# Editing a nanobody against the copper-binding protein CusF

The target is CusF, a copper-binding protein from Alphaproteobacteria, and the sequence used may be one domain of it. The binding site spans strands and adjoining loops.

Target sequence: MKGMSGMAGMDKKAPAAKTGQGVGVITAIDAKANKLTIQHGPIPAVGWPAMTVAFKANPPTLLRGLRVGQRIGFDVKTQGMAAEVTAVRPQ

Starting nanobody: QVQLVESGGGSVQAGGSLRLSCAASGYTVSNGNNGWFRQAPGKEREGVAALFPGYRYTYYADSVKGRFTVSLDNAKNTVYLQMNSLKPEDTALYYCAAINPKGIVNFPEESFDYWGQGTQVTVSA

Structure prediction before any mutation:
């Protein structure tokens, strides 16, 4: 009965969160939409091949100082069909 | 103008099978990212399966892995969801959804631009 909002309804039956680390090149930044697009290599910990993915940043302040074309290491957290970048490191 | 029309829903006993269809117009299914979502009464909508043909990548929710299969039919411009070994907990309104084909994967459901009207699946014990 609980869990009335979108993903915020994280009841005890919500999908397990998975985490991983990736490396890639930033291809787009949309600070207004809190989006970071990364062309990254495989991330086996979350079952991903090499792909170009648009992520939400959490926290959104991770986007400060990033530039298109920059090569980064990053942490990702997935839950169901949700995916967020949770840390960014220069390469 | 993009339209997505689901069909193939219905009532079935536990253990049964159904195949859902999502016929697309104004959009070529092989050039985009396609997903199936479901919403049971009193629950939040959840992603069930998604197909990302440009990366040869398919996502399945853990609750449906091994039972559900998503596929494309390019000639009919249609996405299918084959649902086998159905359980009462699979009862839900099932939606197909699509993302504008830019070669970029968008995972959250709010990133899907186009949605069908939904087709009801009811699985009785």
């Amino acid at each position: 009965m609980k869990g009335m909002s979108g993903m915020a309804g994280m009841d005890k039956k919500a999908p397990a969160a998975k985490t991983g680390q990736g490396v890639g090149v930033i291809t787009a930044i949309d600070a207004k939409a809190n989006k970071l697009t990364i062309q990254h290599g495989p991330i086996p910990a979350v079952g991903w091949p090499a792909m170009t993915v648009a992520f939400k940043a959490n926290p959104p302040t991770l986007l400060r100082g990033l530039r298109v074309g920059q090569r980064i290491g990053f942490d990702v957290k997935t839950q169901g069909m949700a995916a967020e970048v949770t840390a960014v490191r220069p390469q | 103008q993009v339209q997505l029309v689901e069909s193939g829903g219905g009532s079935v006993q536990a253990g049964g099978s159904l195949r859902l269809s999502c016929a697309a117009s104004g959009y070529t299914v092989s050039n985009g990212n396609n997903g199936w979502f479901r919403q049971a009464p009193g629950k939040e909508r959840e992603g069930v399966a998604a197909l990302f043909p440009g990366y040869r990548y398919t996502y399945y929710a853990d609750s449906v892995k091994g039972r559900f299969t998503v596929s494309l039919d390019n000639a009919k411009n249609t996405v299918y969801l084959q649902m086998n070994s159905l359980k009462p907990e699979d009862t839900a309104l099932y939606y197909c959804a699509a993302i504008n084909p830019k070669g970029i994967v968008n995972f959250p459901e709010e990133s899907f631009d186009y949605w069908g009207q939904g087709t009801q699946v009811t699985v009785s014990a």

Residues are numbered sequentially along each chain, not by an antibody scheme. All structures and outcomes come from prediction rather than measurement, and real binding may differ.

At the start, the binder's CDR2 tyrosines lie against target Trp48, Pro49, Met51, Thr52, Gly80 and Met81, while its CDR3 runs alongside the Thr52–Ala54 strand. Every edit is in the binder, and each trial is compared with the working design, the best one so far.

## Trial 1: Tyr59His and Phe107Val

With Tyr59His in CDR2 and Phe107Val in CDR3, predicted affinity worsens sharply. Tyr59 rests on target Gly80 and Met81, and Phe107 on Trp48 and Val53, but the variant has no reliable docked position. Both replacements are smaller and probably cover less nonpolar surface, though their effects cannot be separated.

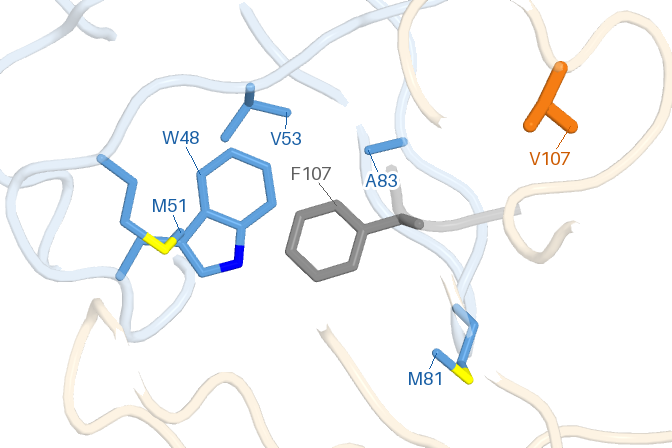
Phe107Val overlaid on the earlier pose near target Trp48, Val53 and Met81, with the old side chain gray, the new one orange and target residues blue. The close-ups each come from a single predicted structure, whose polar contacts are dashed; only those that persist from model to model count as bonds in the text.

## Trial 2: Tyr57Val

Tyr57Val is expected to bind far worse than the working design. The CDR2 tyrosine lies against target Trp48, Pro49 and Met51, and with valine the model cannot place the binder confidently. A short, branched side chain probably cannot span this patch as a ring does.

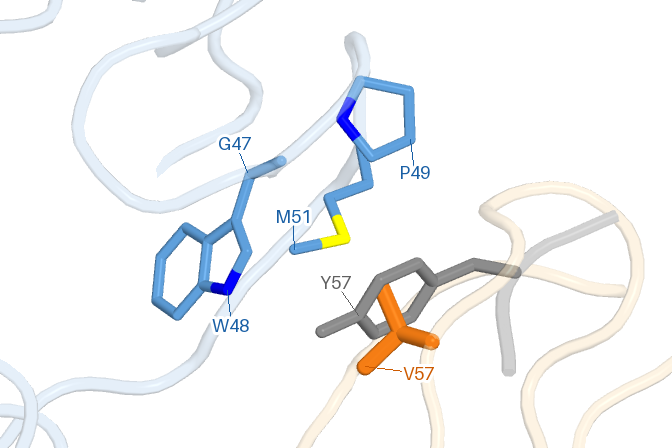
Tyr57Val with target Trp48, Pro49 and Met51.

## Trial 3: Tyr57Phe and Tyr59Arg

The Tyr57Phe and Tyr59Arg variant brings no predicted gain or loss and is set aside. Phe57 keeps the tyrosine's contacts, while Arg59 touches target Met81 and hydrogen-bonds to the Gly80 backbone. Binder Phe37 and Phe112 leave Met81, and binder Tyr55 trades packing on target Thr52 for Ala50. The gains and losses may cancel.

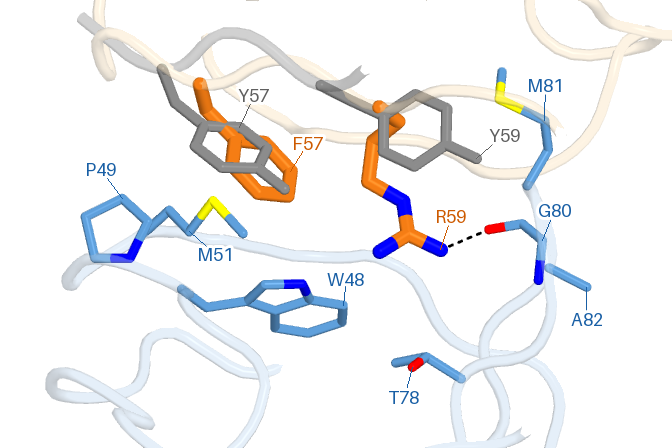
Tyr57Phe and Tyr59Arg with target Trp48, Pro49, Met51, Gly80 and Met81.

## Trial 4: Gly103Ala and Phe107Ser

After Gly103Ala and Phe107Ser, predicted affinity is much lower, and no dependable pose emerges. Gly103 in CDR3 only grazes target Thr52, whereas Phe107 covers Trp48 and Val53. Replacing that ring with a small polar group is the likelier cause, but neither edit is tested alone.

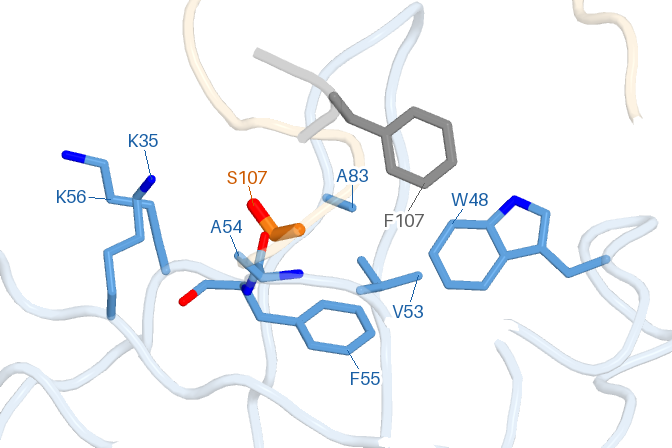
Phe107Ser overlaid on the earlier pose near target Trp48, Val53 and Ala83.

## Trial 5: Ile104Val and Pro108Asn

Ile104Val and Pro108Asn modify CDR3, and predicted affinity rises greatly. Ile104 contacts only target Thr37, while the shorter Val104 also meets Val53 and Ala54. Pro108 brushes target Met81, whereas Asn108 lightly touches Ala54, Lys56, Ala82 and Ala83. Binder Phe107 gains target Met51, and binder Glu110 forms a salt bridge with Lys56. Less bulk and a freer backbone may together let the loop settle closer. Both edits enter the working design.

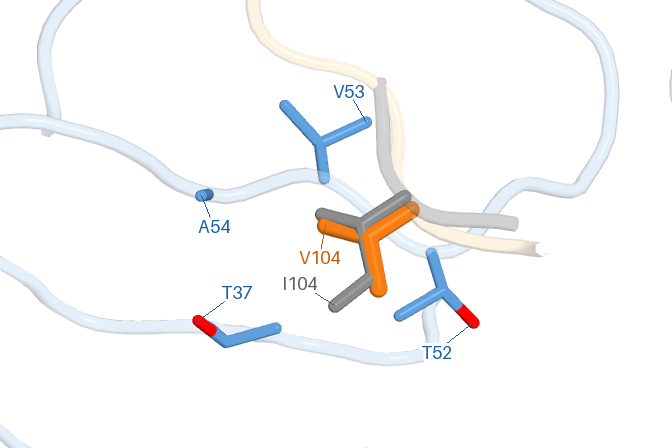
Ile104Val with target Thr37, Thr52, Val53 and Ala54.

## Trial 6: Tyr59Ser and Val104Tyr

With Tyr59Ser and Val104Tyr, modelled affinity worsens greatly. In the working design, Tyr59 packs against target Gly80 and Met81 and hydrogen-bonds to the Met81 backbone, but serine scarcely reaches Met81. Tyr104 keeps target Thr37 and exchanges Val53 and Ala54 for Thr52. The binder shifts, and its Phe37, Ala50 and Phe112 all lose Met81. Lost bulk at 59, added bulk at 104, or both could be responsible.

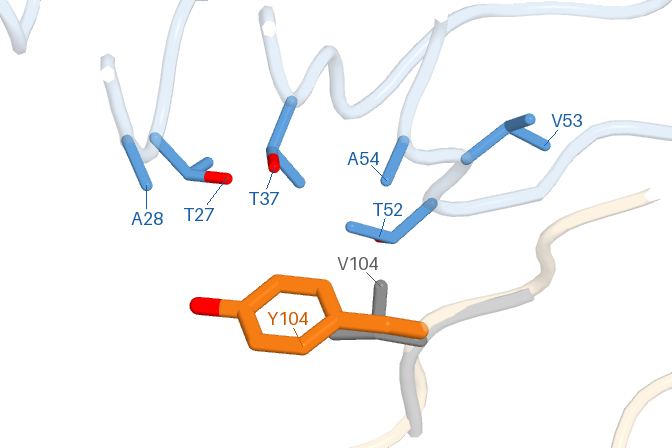
Val104Tyr with target Thr37, Thr52, Val53 and Ala54.

## Trial 7: Tyr55Asn

Tyr55Asn is expected to bind about as well as the working design and is not retained. Asparagine at this CDR2 position loses packing on target Thr52 but keeps the Met51 contact and the hydrogen bond to the Thr52 backbone. Binder Phe52 replaces binder Ala50 against Met81, and Tyr57 loses a hydrogen bond to target Trp48. The ring at 55 appears dispensable.

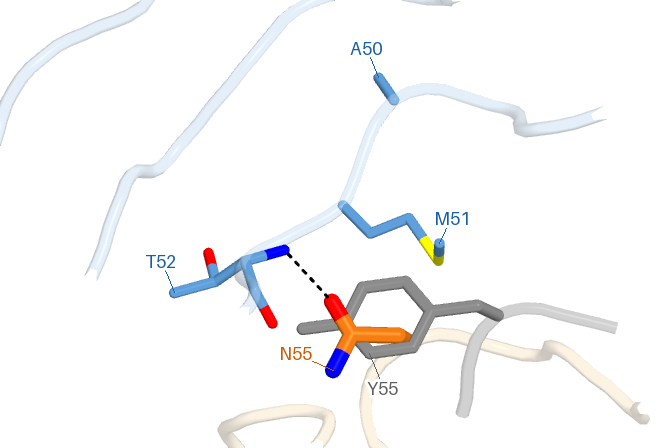
Tyr55Asn with target Ala50, Met51 and Thr52.

## Trial 8: Tyr57Phe and Phe112Met

The Tyr57Phe and Phe112Met variant is predicted to bind far worse and is dropped. Phe57 preserves the ring contacts but cannot hydrogen-bond to target Trp48. In CDR3, Phe112 leans on target Met81, whereas methionine finds no stable partner. Binder Tyr59 also loses its bond to Met81, and Phe107 loses target Ala83. Since trial 3 tolerates Phe57, the flexible Met112 is the stronger suspect.

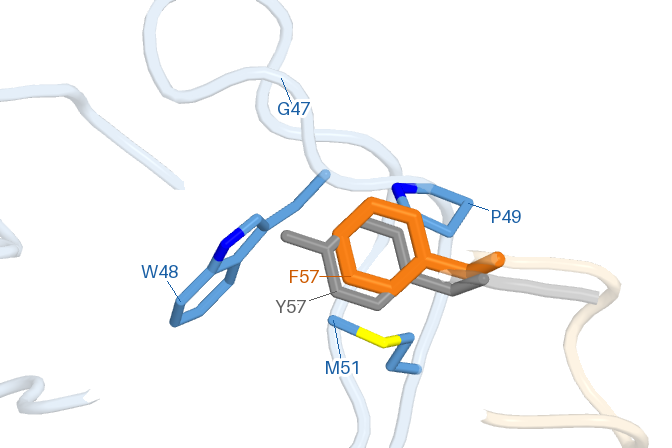
Tyr57Phe with target Trp48, Pro49 and Met51.

## Trial 9: Val105Phe and Phe107Asn

After Val105Phe and Phe107Asn, computed affinity is much lower. Val105 in CDR3 pairs backbone to backbone with target Thr52 and Ala54. Phenylalanine keeps its packing on Val53 but only the Ala54 bond. Phe107 by now contacts target Trp48, Met51, Val53, Met81 and Ala83, while asparagine merely skims Met81 to Ala83. Weaker strand pairing and a vacated hydrophobic patch may both contribute.

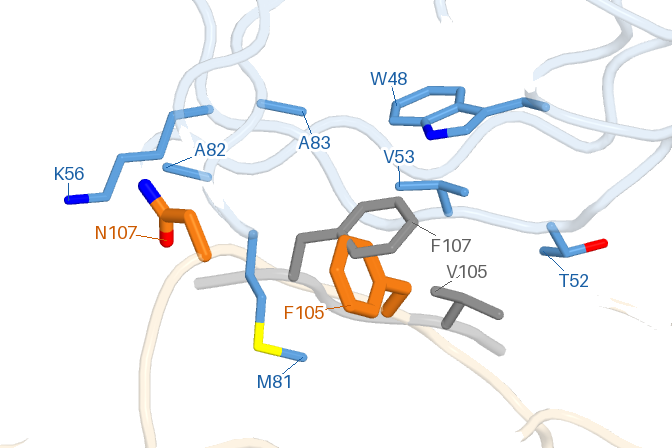
Val105Phe and Phe107Asn with target Trp48, Thr52, Val53, Met81 and Ala83.

## Trial 10: Phe107Ile

Phe107Ile alone modifies the binder, and predicted affinity falls steeply. Isoleucine retains target Trp48 and Ala83 but loses Met51, Val53 and Met81, and binder Tyr59 loses its bond to the Met81 backbone. Hydrophobicity alone seems insufficient here. The patch probably needs a broad ring, consistent with the valine, serine and asparagine variants.

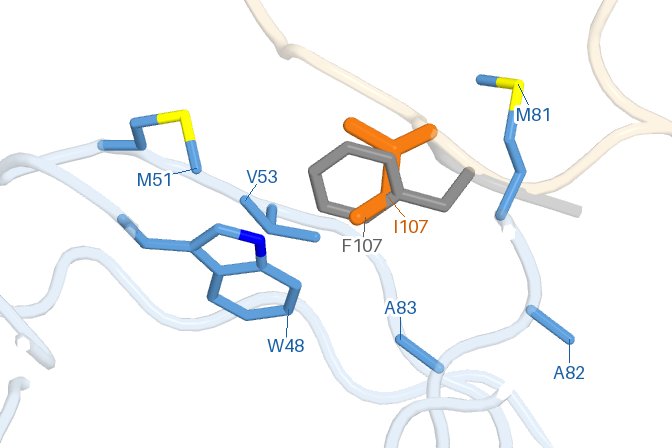
Phe107Ile with target Trp48, Met51, Val53, Met81 and Ala83.

## Trial 11: Gly103Asp

With Gly103Asp, predicted affinity improves greatly, and the edit joins the working design. Aspartate, like glycine, only grazes target Thr52, and the sole new contact is between binder Asn108 and target Ala82. These contacts do not explain a gain of this size. Restricting the flexibility of CDR3 is one possibility.

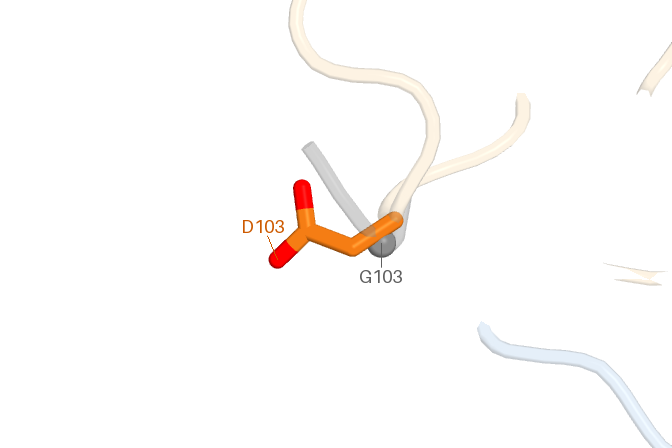
Gly103Asp, with no target residue near enough to be drawn.

## Trial 12: Tyr55Trp and Asp103Tyr

Tyr55Trp with Asp103Tyr is expected to bind worse than the working design. Trp55 adds target Ala50 to the Met51 and Thr52 contacts but loses the hydrogen bond to the Thr52 backbone, which Asn55 preserves. Tyr103 remains at the fringe of Thr52. The decline could reflect the lost bond, the lost aspartate, or both.

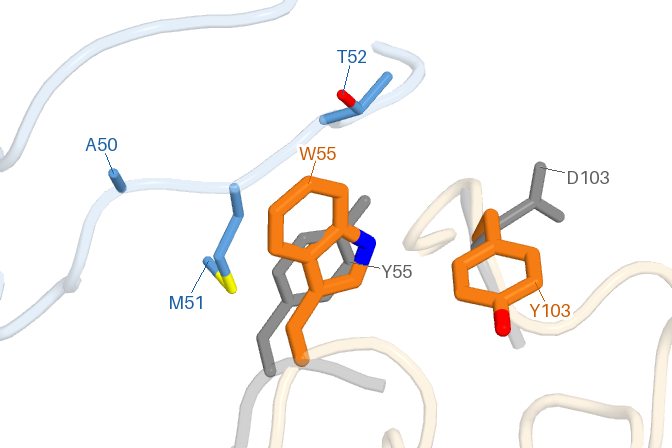
Tyr55Trp and Asp103Tyr with target Ala50, Met51 and Thr52.

## Trial 13: Tyr57Phe and Ser111Asp

The Tyr57Phe and Ser111Asp variant shows no predicted gain or loss and is not kept. Phe57 again preserves the ring contacts. Ser111 in CDR3 hardly reaches target Lys35, whereas aspartate forms a salt bridge with it. Binder Asn108, however, loses packing on target Lys56 and Ala82, which may offset the new charge pair.

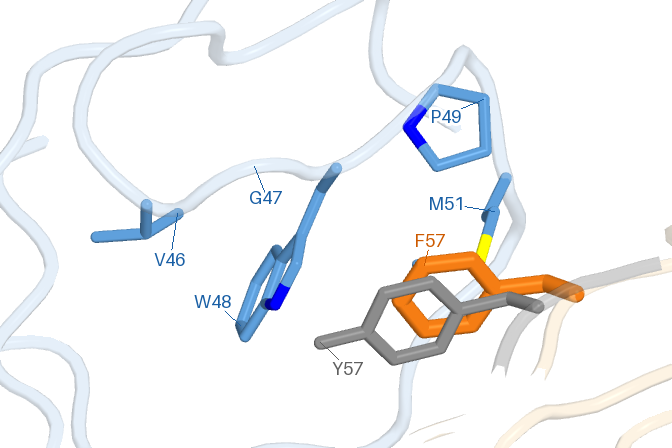
Tyr57Phe with target Gly47, Trp48, Pro49 and Met51.

## Trial 14: Val104His and Asn108Asp

After Val104His and Asn108Asp, predicted affinity is lower. Val104 now contacts only target Ala54, and histidine adds Thr37 and Thr52. Asp108 forms a salt bridge with target Lys35 but gives up asparagine's packing on Lys56 and Ala82 and its hydrogen bond to the Ala83 backbone. Binder Asn106 gains a bond to Lys35, while Phe107 loses Ala83 and Glu110 loses packing on Lys56. The loop may be drawn toward Lys35 at the expense of more useful contacts.

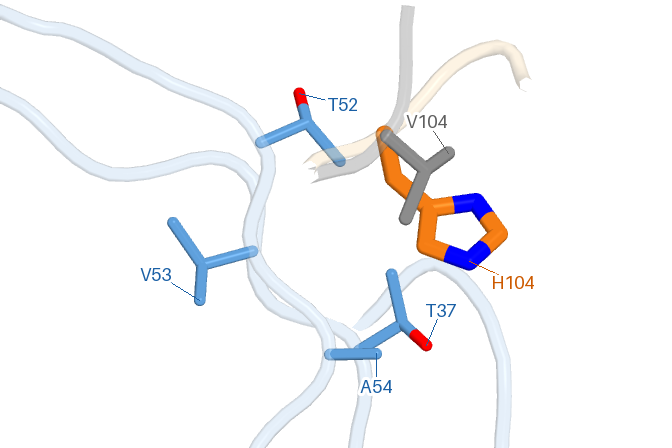
Val104His with target Thr37, Thr52, Val53 and Ala54.

## Trial 15: Tyr57Phe

Tyr57Phe alone modifies the binder, and predicted affinity holds steady, so tyrosine stays. Both rings lie against target Trp48, Pro49 and Met51. Together with the valine result, this suggests that the ring matters and the hydroxyl adds little.

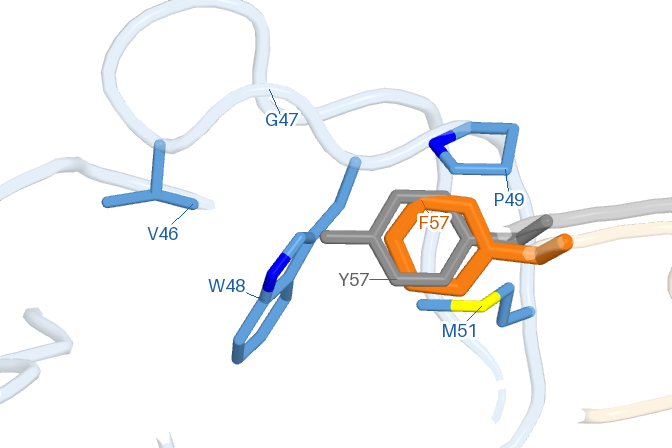
Tyr57Phe on its own with target Trp48, Pro49 and Met51.

## Trial 16: Phe112Tyr and Asp113Lys

With Phe112Tyr and Asp113Lys, predicted affinity improves, and both edits are kept. Tyr112 maintains the ring contact with target Met81, while CDR3 position 113 has no lasting target contact before or after its charge reversal. Binder Val104 regains target Thr37, and Asn108 loses Ala82. These small shifts do not account for the gain, and neither edit can be credited alone.

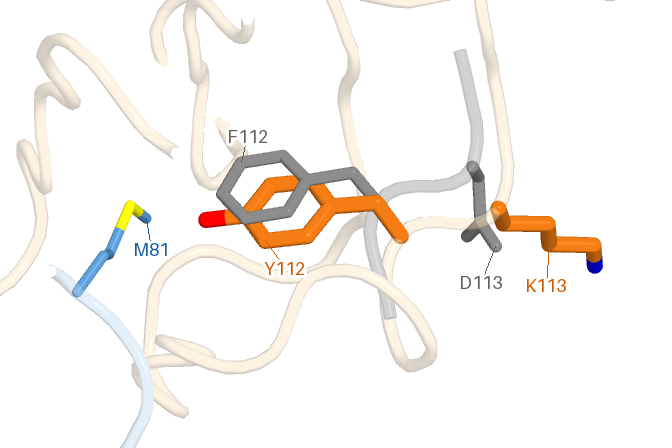
Phe112Tyr and Asp113Lys with target Met81.

## The resulting design

The best design carries Gly103Asp, Ile104Val, Pro108Asn, Phe112Tyr and Asp113Lys, all in CDR3. It is predicted to bind far better than the starting nanobody, with a confidently modelled interface.

Final sequence: QVQLVESGGGSVQAGGSLRLSCAASGYTVSNGNNGWFRQAPGKEREGVAALFPGYRYTYYADSVKGRFTVSLDNAKNTVYLQMNSLKPEDTALYYCAAINPKDVVNFNEESYKYWGQGTQVTVSA

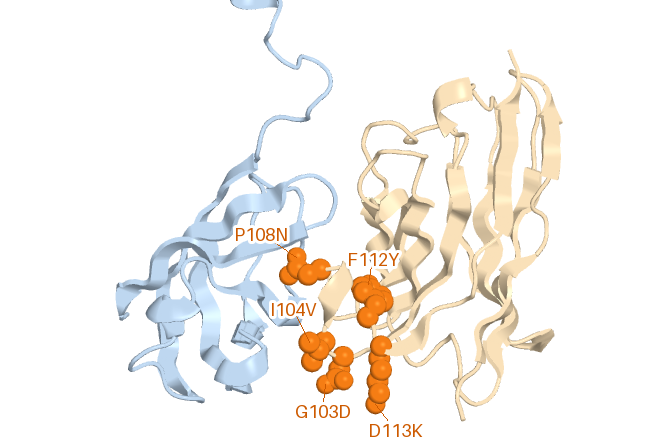
The final complex, with the target pale blue, the binder pale orange and side chains that differ from the start as orange spheres.

## What this target wants from a binder

The predictions favor aromatic rings against the target's nonpolar surface. Binder Phe107 covers Trp48, Met51, Val53, Met81 and Ala83, and tyrosine or phenylalanine at 57 covers Pro49 and Met51. Target Met81 also takes a ring at binder 112 and a long side chain at 59, where tyrosine or arginine can reach the target backbone.

Along the target's Thr52–Ala54 strand, the favored designs have compact valines at binder 104 and 105, with Val105 pairing backbone to backbone. They also keep a hydrogen bond from binder 55 to Thr52 and another from Asn108 to Ala83. Aspartate is favored at 103 despite minimal contact. Binder Asp62 and Glu110 pair with target Lys18 and Lys56, although their contributions are untested.

The predictions argue most clearly against smaller, nonaromatic side chains at binder 57 or 107. Variants with bulky residues at 104 or 105, serine at 59 or methionine at 112 also fare worse, though each carries a second edit. Neither variant that adds a salt bridge to target Lys35 improves predicted binding.